# A nanobody against a Vibrio-family HPr domain protein

An arginine near the target's C-terminus marks one end of the site examined here, which continues across a helix to the edge of a strand. The target is an HPr domain-containing protein from Enterovibrio, possibly represented by just one domain, and the binder is a 118-residue nanobody. All structures and binding effects described here are computed, and none has been measured.

Target sequence: MEEHVKAKVWLTGGFDLHVRPAARLARLMQGYDARVELAETVDGPWVCATRQAALVRLKLRSDYPVYIRASGQDKIAAMSVIVDCLEGVDCQQRENR

Starting nanobody: EVQLVESGGGLVQPGGSLRLSCTASGMSGAIISMGWYRQAPGNQRELAATITSGRITRYADSVKGRFTISRDKNTVYLQMNSLKPEDTAVYYCHLFIIDPDEIIYSYWGQGTQVTVSS

Predicted starting complex, target first:
Amino acid sequence: MEEHVKAKVWLTGGFDLHVRPAARLARLMQGYDARVELAETVDGPWVCATRQAALVRLKLRSDYPVYIRASGQDKIAAMSVIVDCLEGVDCQQRENR
Amino acid sequence: EVQLVESGGGLVQPGGSLRLSCTASGMSGAIISMGWYRQAPGNQRELAATITSGRITRYADSVKGRFTISRDKNTVYLQMNSLKPEDTAVYYCHLFIIDPDEIIYSYWGQGTQVTVSS
Repeated sequence: MEEHVKAKVWLTGGFDLHVRPAARLARLMQGYDARVELAETVDGPWVCATRQAALVRLKLRSDYPVYIRASGQDKIAAMSVIVDCLEGVDCQQRENR
Repeated sequence: EVQLVESGGGLVQPGGSLRLSCTASGMSGAIISMGWYRQAPGNQRELAATITSGRITRYADSVKGRFTISRDKNTVYLQMNSLKPEDTAVYYCHLFIIDPDEIIYSYWGQGTQVTVSS
């Protein structure tokens, strides 16, 4: 049974998902028993948050929201972490739990 | 509309204590978690403490043993003891809710200044 939780997030100014932040986010998301995906529109296309290269190609702008969906056992915890990251919170220490 | 009302900040000497409070209102969904994040000048905003609806707490390593988060309905508190100059920051209340359509929303307070100075 694949129920999603969803979020719609506007990026904090200055946030940029280039190579290093994308790699950190991808590694952080691998620690959750959840499938987390991002999109530029409500209908996709959806990018898996554990895929660094796909995250880098995602065109993120402050005047458009980022759509996020998550499923799996850790979907709430994973969602809270990725929303923090996108809102400019220091998430490089969000290793577990 | 969602509102977060913060209070309790101020100026305190090293070793002192402060208690922050934040009351959430206007939600059209269930609270998943509430918490406190802080931002010192020149730094990113970082987690200080969070508490879930199931009363699971999480603390930054830098505040463990000194800060205690608690929640009473829609109000979250942060008891800050043994304060250090490094705790000087703007403290932001944070609210994570889920609405009936399974959409999660993140809300931030306006921030309250905590200054620890000898």

Numbering runs sequentially along each chain and follows no antibody scheme. In the starting model, nanobody framework residues Y37, Q44, R45 and W108 meet the target between D84 and D90. CDR2 lies by the target's arginine, R94, while CDR3 covers the helix around M79 and pairs with the strand at K6. Each round makes one mutation in the parent, the best design up to that point, and is judged against it.

## CDR1 and CDR2

Round 1 makes I32L in CDR1, where the isoleucine only grazes the target's I76. The mutation is predicted to be very harmful. No reliable binding pose emerges, and the parent stays. So light a contact does not explain the loss, although the β-branched isoleucine may help to shape the loop.

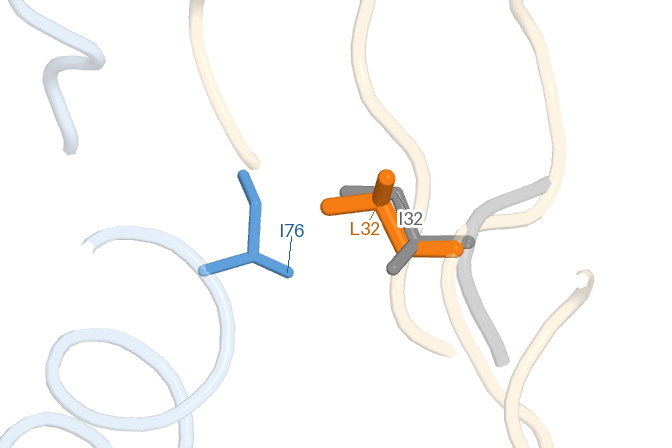
I32L is shown near target I76, with the old side chain in gray, the new one in orange and target residues in blue. Throughout, dashed lines are the polar contacts of just the one model drawn; the text follows the consensus of the predictions, so the two can differ.

Round 2 tests R58E in CDR2. The original arginine rests against the target's R94, bringing like charges together. The modelled interface improves greatly, and this design becomes the parent. E58 forms a salt bridge with R94, so the gain probably comes from replacing repulsion with attraction.

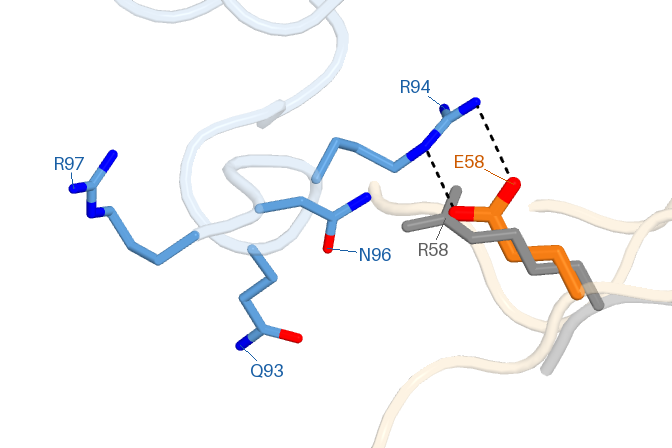
R58E is shown with target Q93, R94, N96 and R97.

## CDR3 along the helix and strand

In round 3, S106Y replaces a serine that hydrogen-bonds to the target's E87. Predicted binding is sharply reduced, and the mutation is dropped. The variant has no dependable pose, plausibly because a tyrosine ring is too large for the space beside the helix.

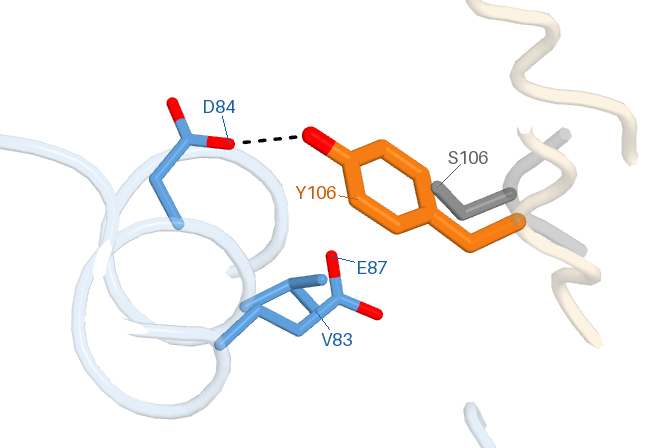
S106Y is shown with target V83, D84 and E87.

Round 4 introduces E102G at a residue whose backbone hydrogen-bonds to the backbone of target K6. The change is predicted to be harmless but brings no gain, so the parent stands. Glycine keeps the same bond, which suggests that the glutamate side chain contributes little.

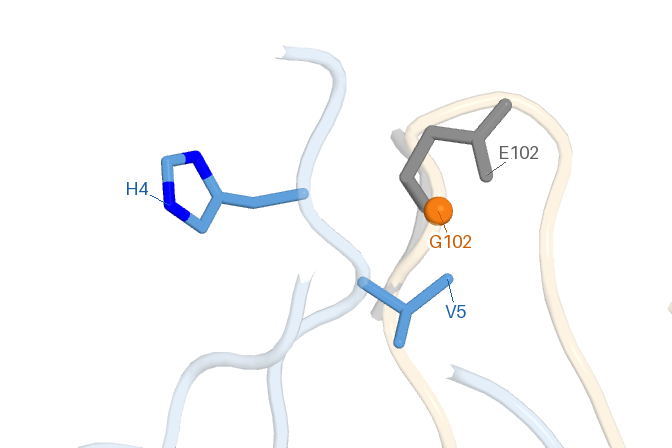
E102G is shown with target H4 and V5.

Round 5 makes F96V, replacing a phenylalanine that lies against S80 and V83 on the target helix. The modelled interface deteriorates severely, and F96 is retained. No convincing pose is found for the variant. Valine may simply be too short to reach the helix.

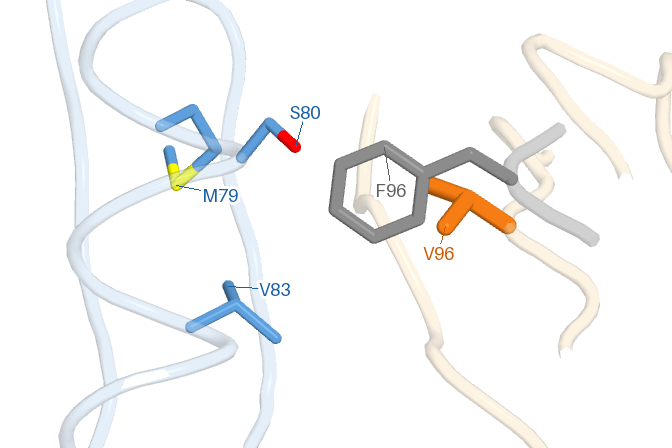
F96V is shown with target M79, S80 and V83.

Round 6 returns to E102 and its backbone bond with target K6, this time with E102W. Predicted binding is essentially unchanged, and the parent is kept. Tryptophan preserves the bond and adds contact with target V5. With the smallest and largest side chains faring alike, this position appears to work through its main chain.

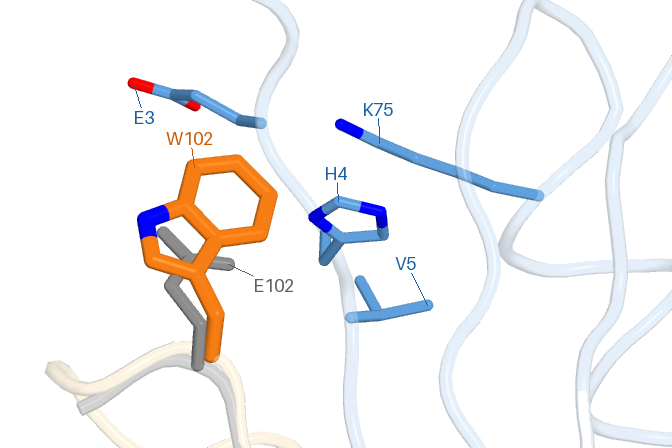
E102W is shown with target E3, H4, V5 and K75.

Round 7 moves one residue along with I103W, where the isoleucine only brushes target K6. The mutation is predicted to be helpful and is carried forward with R58E. W103 lies against the target's K6, A7, V42 and Y67, and the backbone of nanobody D101 gains a hydrogen bond to K6. The benefit could come from the broader packing, from better seating of the loop on the strand, or from both.

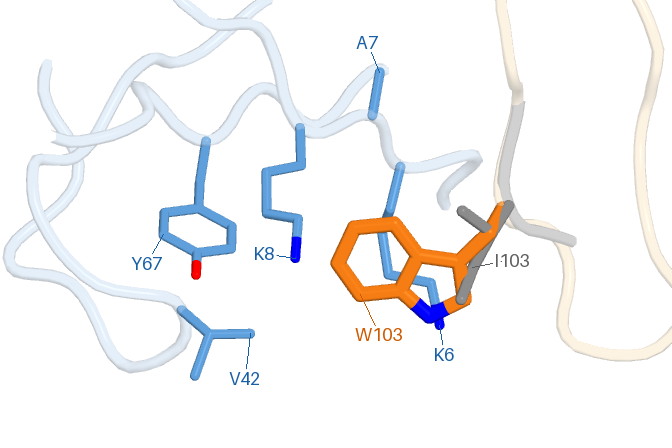
I103W is shown with target K6, A7, K8, V42 and Y67.

In round 8, I104D alters a residue that nestles against target V5 and M79 and pairs its backbone with K6. Predicted binding falls steeply, so I104 stays. The variant yields no trustworthy pose. A likely cause is that aspartate removes hydrophobic packing and places a charge between nonpolar side chains, where it is costly to bury.

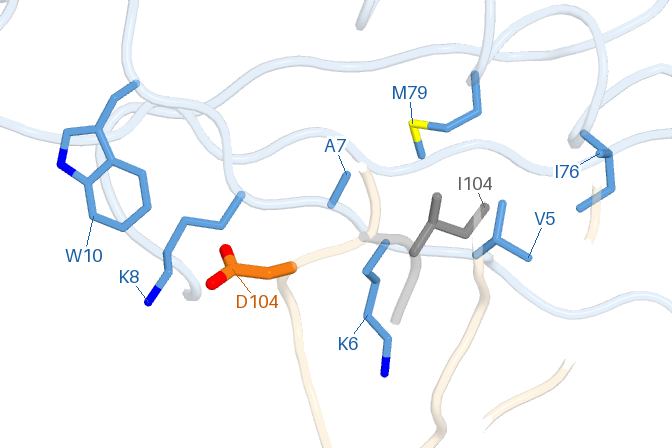
I104D, laid onto the parent's pose, is shown with target V5, K6, A7, K8, W10, I76 and M79.

## CDR3 near the target's K6 and helix face

Round 9 tries S106T at the serine that hydrogen-bonds to target E87. The mutation is predicted to be harmless, with no advantage, and is not adopted. Threonine keeps the bond. Elsewhere, nanobody I32 settles against target I76, nanobody E46 comes near the like-charged target D90, and F96 loses contact with target V83. The position seems to have room for an extra methyl group, though not for tyrosine's ring.

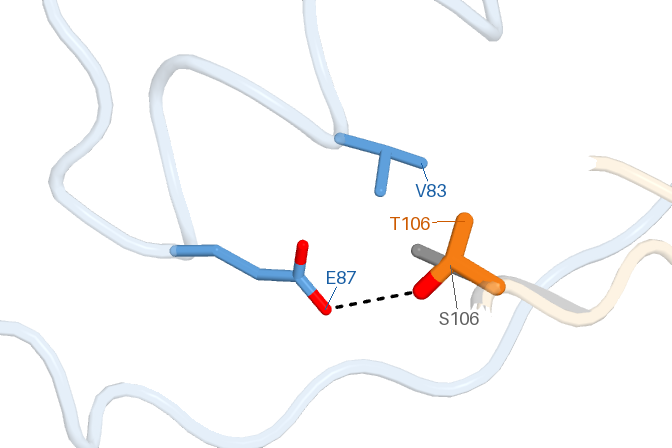
S106T is shown with target V83 and E87.

Round 10 makes D101E at the residue whose backbone bonds to target K6. The modelled interface neither improves nor deteriorates, leaving the parent in place. E101 makes the same bond, as expected for a contact that does not use the side chain.

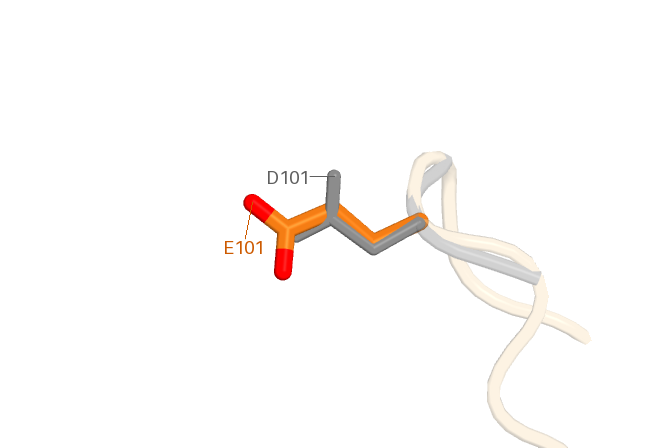
D101E is shown with no target residue close enough to be drawn.

Round 11 repeats E102W, now in the parent carrying W103, where E102 still pairs with the backbone of target K6. Predicted binding is again about the same, and the mutation is set aside. W102 keeps the pairing and touches target V5, while nanobody F96 loses contact with target M79. The added contact evidently brings no net benefit in either background.

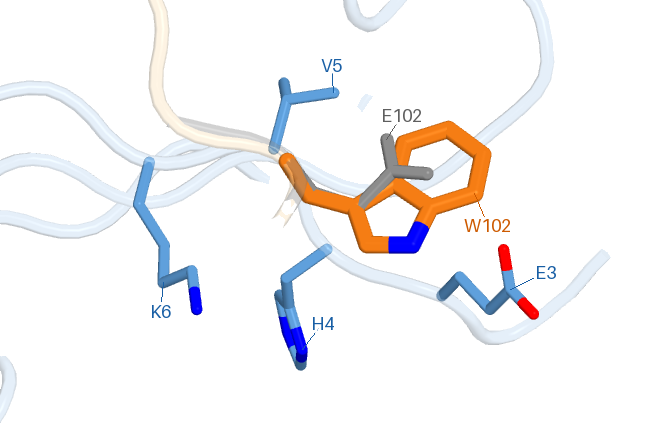
E102W is shown with target E3, H4, V5 and K6.

Round 12 tests F96R. In this parent, the phenylalanine sits against target M79, S80 and V83. Predicted binding is improved, and the mutation joins R58E and I103W in the new parent. R96 packs against and hydrogen-bonds to target S80 and forms a salt bridge with D84, while nanobody S106 loses its bond to target E87. Taken with the valine result, this suggests that the position needs reach more than an aromatic ring, and that a long, positive side chain suits the acidic part of the helix.

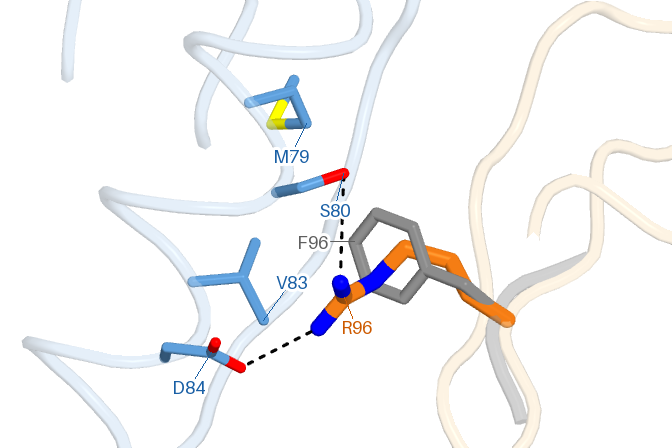
F96R is shown with target M79, S80, V83 and D84.

Round 13 revisits S106T, with the serine now only skimming target V83 and E87. The mutation is predicted to be neutral, and serine remains. Threonine makes the same faint contacts, and nanobody E46 again approaches target D90. Small size probably matters more here than the hydrogen bond, which the parent does without.

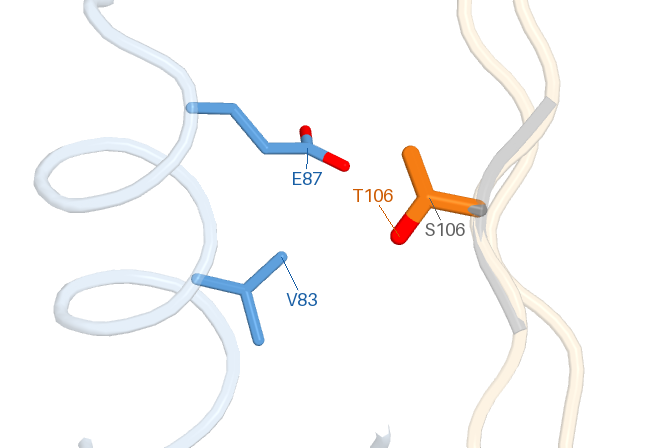
S106T is shown with target V83 and E87.

## The CDR3 tip and its flanks

In round 14, W103Q replaces the tryptophan that covers target K6, A7, V42 and Y67. Predicted binding is effectively unchanged, and W103 is kept. Q103 packs only against K6, so the wider contacts appear dispensable in this parent. The contacts therefore do not fully explain the gain in round 7. Tryptophan and glutamine may both reach K6, or seat the loop, better than isoleucine does.

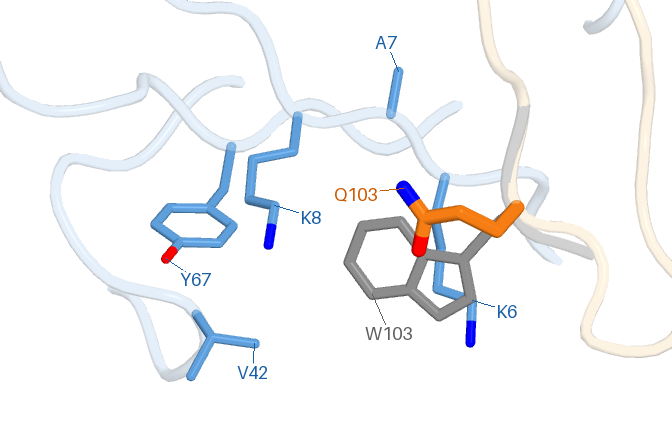
W103Q is shown with target K6, A7, K8, V42 and Y67.

Round 15 makes D101F, again at the residue bonded through its backbone to target K6. The modelled interface holds steady, and the parent is unchanged. F101 preserves the bond, and nanobody I32 gains contact with target I76. Acidic and aromatic residues perform alike here, probably because the side chain lies clear of the target.

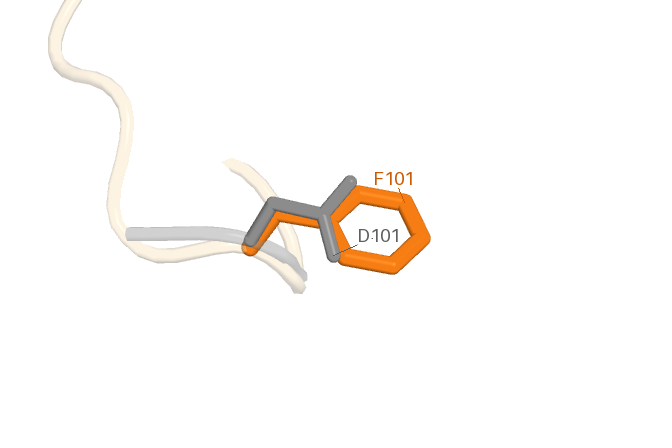
D101F is shown with no target residue near enough to be drawn.

Round 16 tests I98L, where the isoleucine makes glancing contact with target V5 and I76. The mutation is predicted to be harmless but no better, and is not retained. L98 only grazes V5, while nanobody I32 comes to rest against target I76. A conservative swap at so marginal a contact seems to matter little.

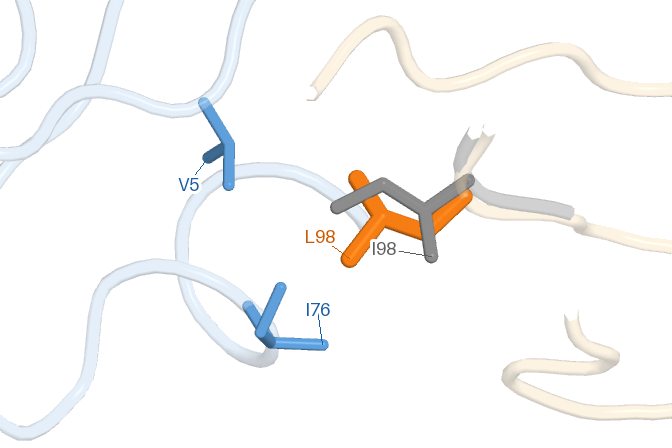
I98L is shown with target V5 and I76.

## The resulting complex

The best design is the one from round 12, carrying R58E, F96R and I103W. Its predicted binding is greatly improved over the start, and its interface is modelled with confidence.

Final nanobody: EVQLVESGGGLVQPGGSLRLSCTASGMSGAIISMGWYRQAPGNQRELAATITSGRITEYADSVKGRFTISRDKNTVYLQMNSLKPEDTAVYYCHLRIIDPDEWIYSYWGQGTQVTVSS

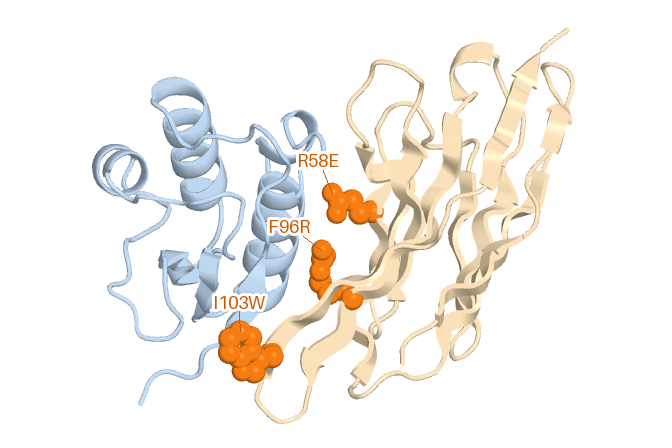
The whole final complex is shown with the target in pale blue, the nanobody in pale orange and the side chains that differ from the start as orange spheres.

## What the target wants from a binder

The predictions favor charges that complement the target. An acidic residue at nanobody position 58, opposite target R94, gives the largest predicted gain. Position 96 needs a side chain long enough to reach the helix, and arginine, which engages target S80 and D84, is the best of those tried.

Along the target strand, the models favor backbone bonds from nanobody residues 101, 102 and 104 to K6, with hydrophobic I104 against target V5 and M79. Position 103 does well with tryptophan or glutamine against K6. Positions 101 and 102 accept very different side chains, and position 98 accepts leucine, all without predicted gain.

The framework supplies the rest of the modelled interface, although no round tests it. Y37 bonds to target D84, Q44 to the backbone of G88 and R45 to the backbone of D90. Y37 and W108 lie against target V89, and L47 against R94.

The predictions argue against a positive charge facing target R94, a short side chain such as valine at position 96, an acidic one at 104, and a bulky ring at 106, where serine or threonine fits. They also favor keeping I32, since even leucine is poorly tolerated there despite the position's slight contact with the target.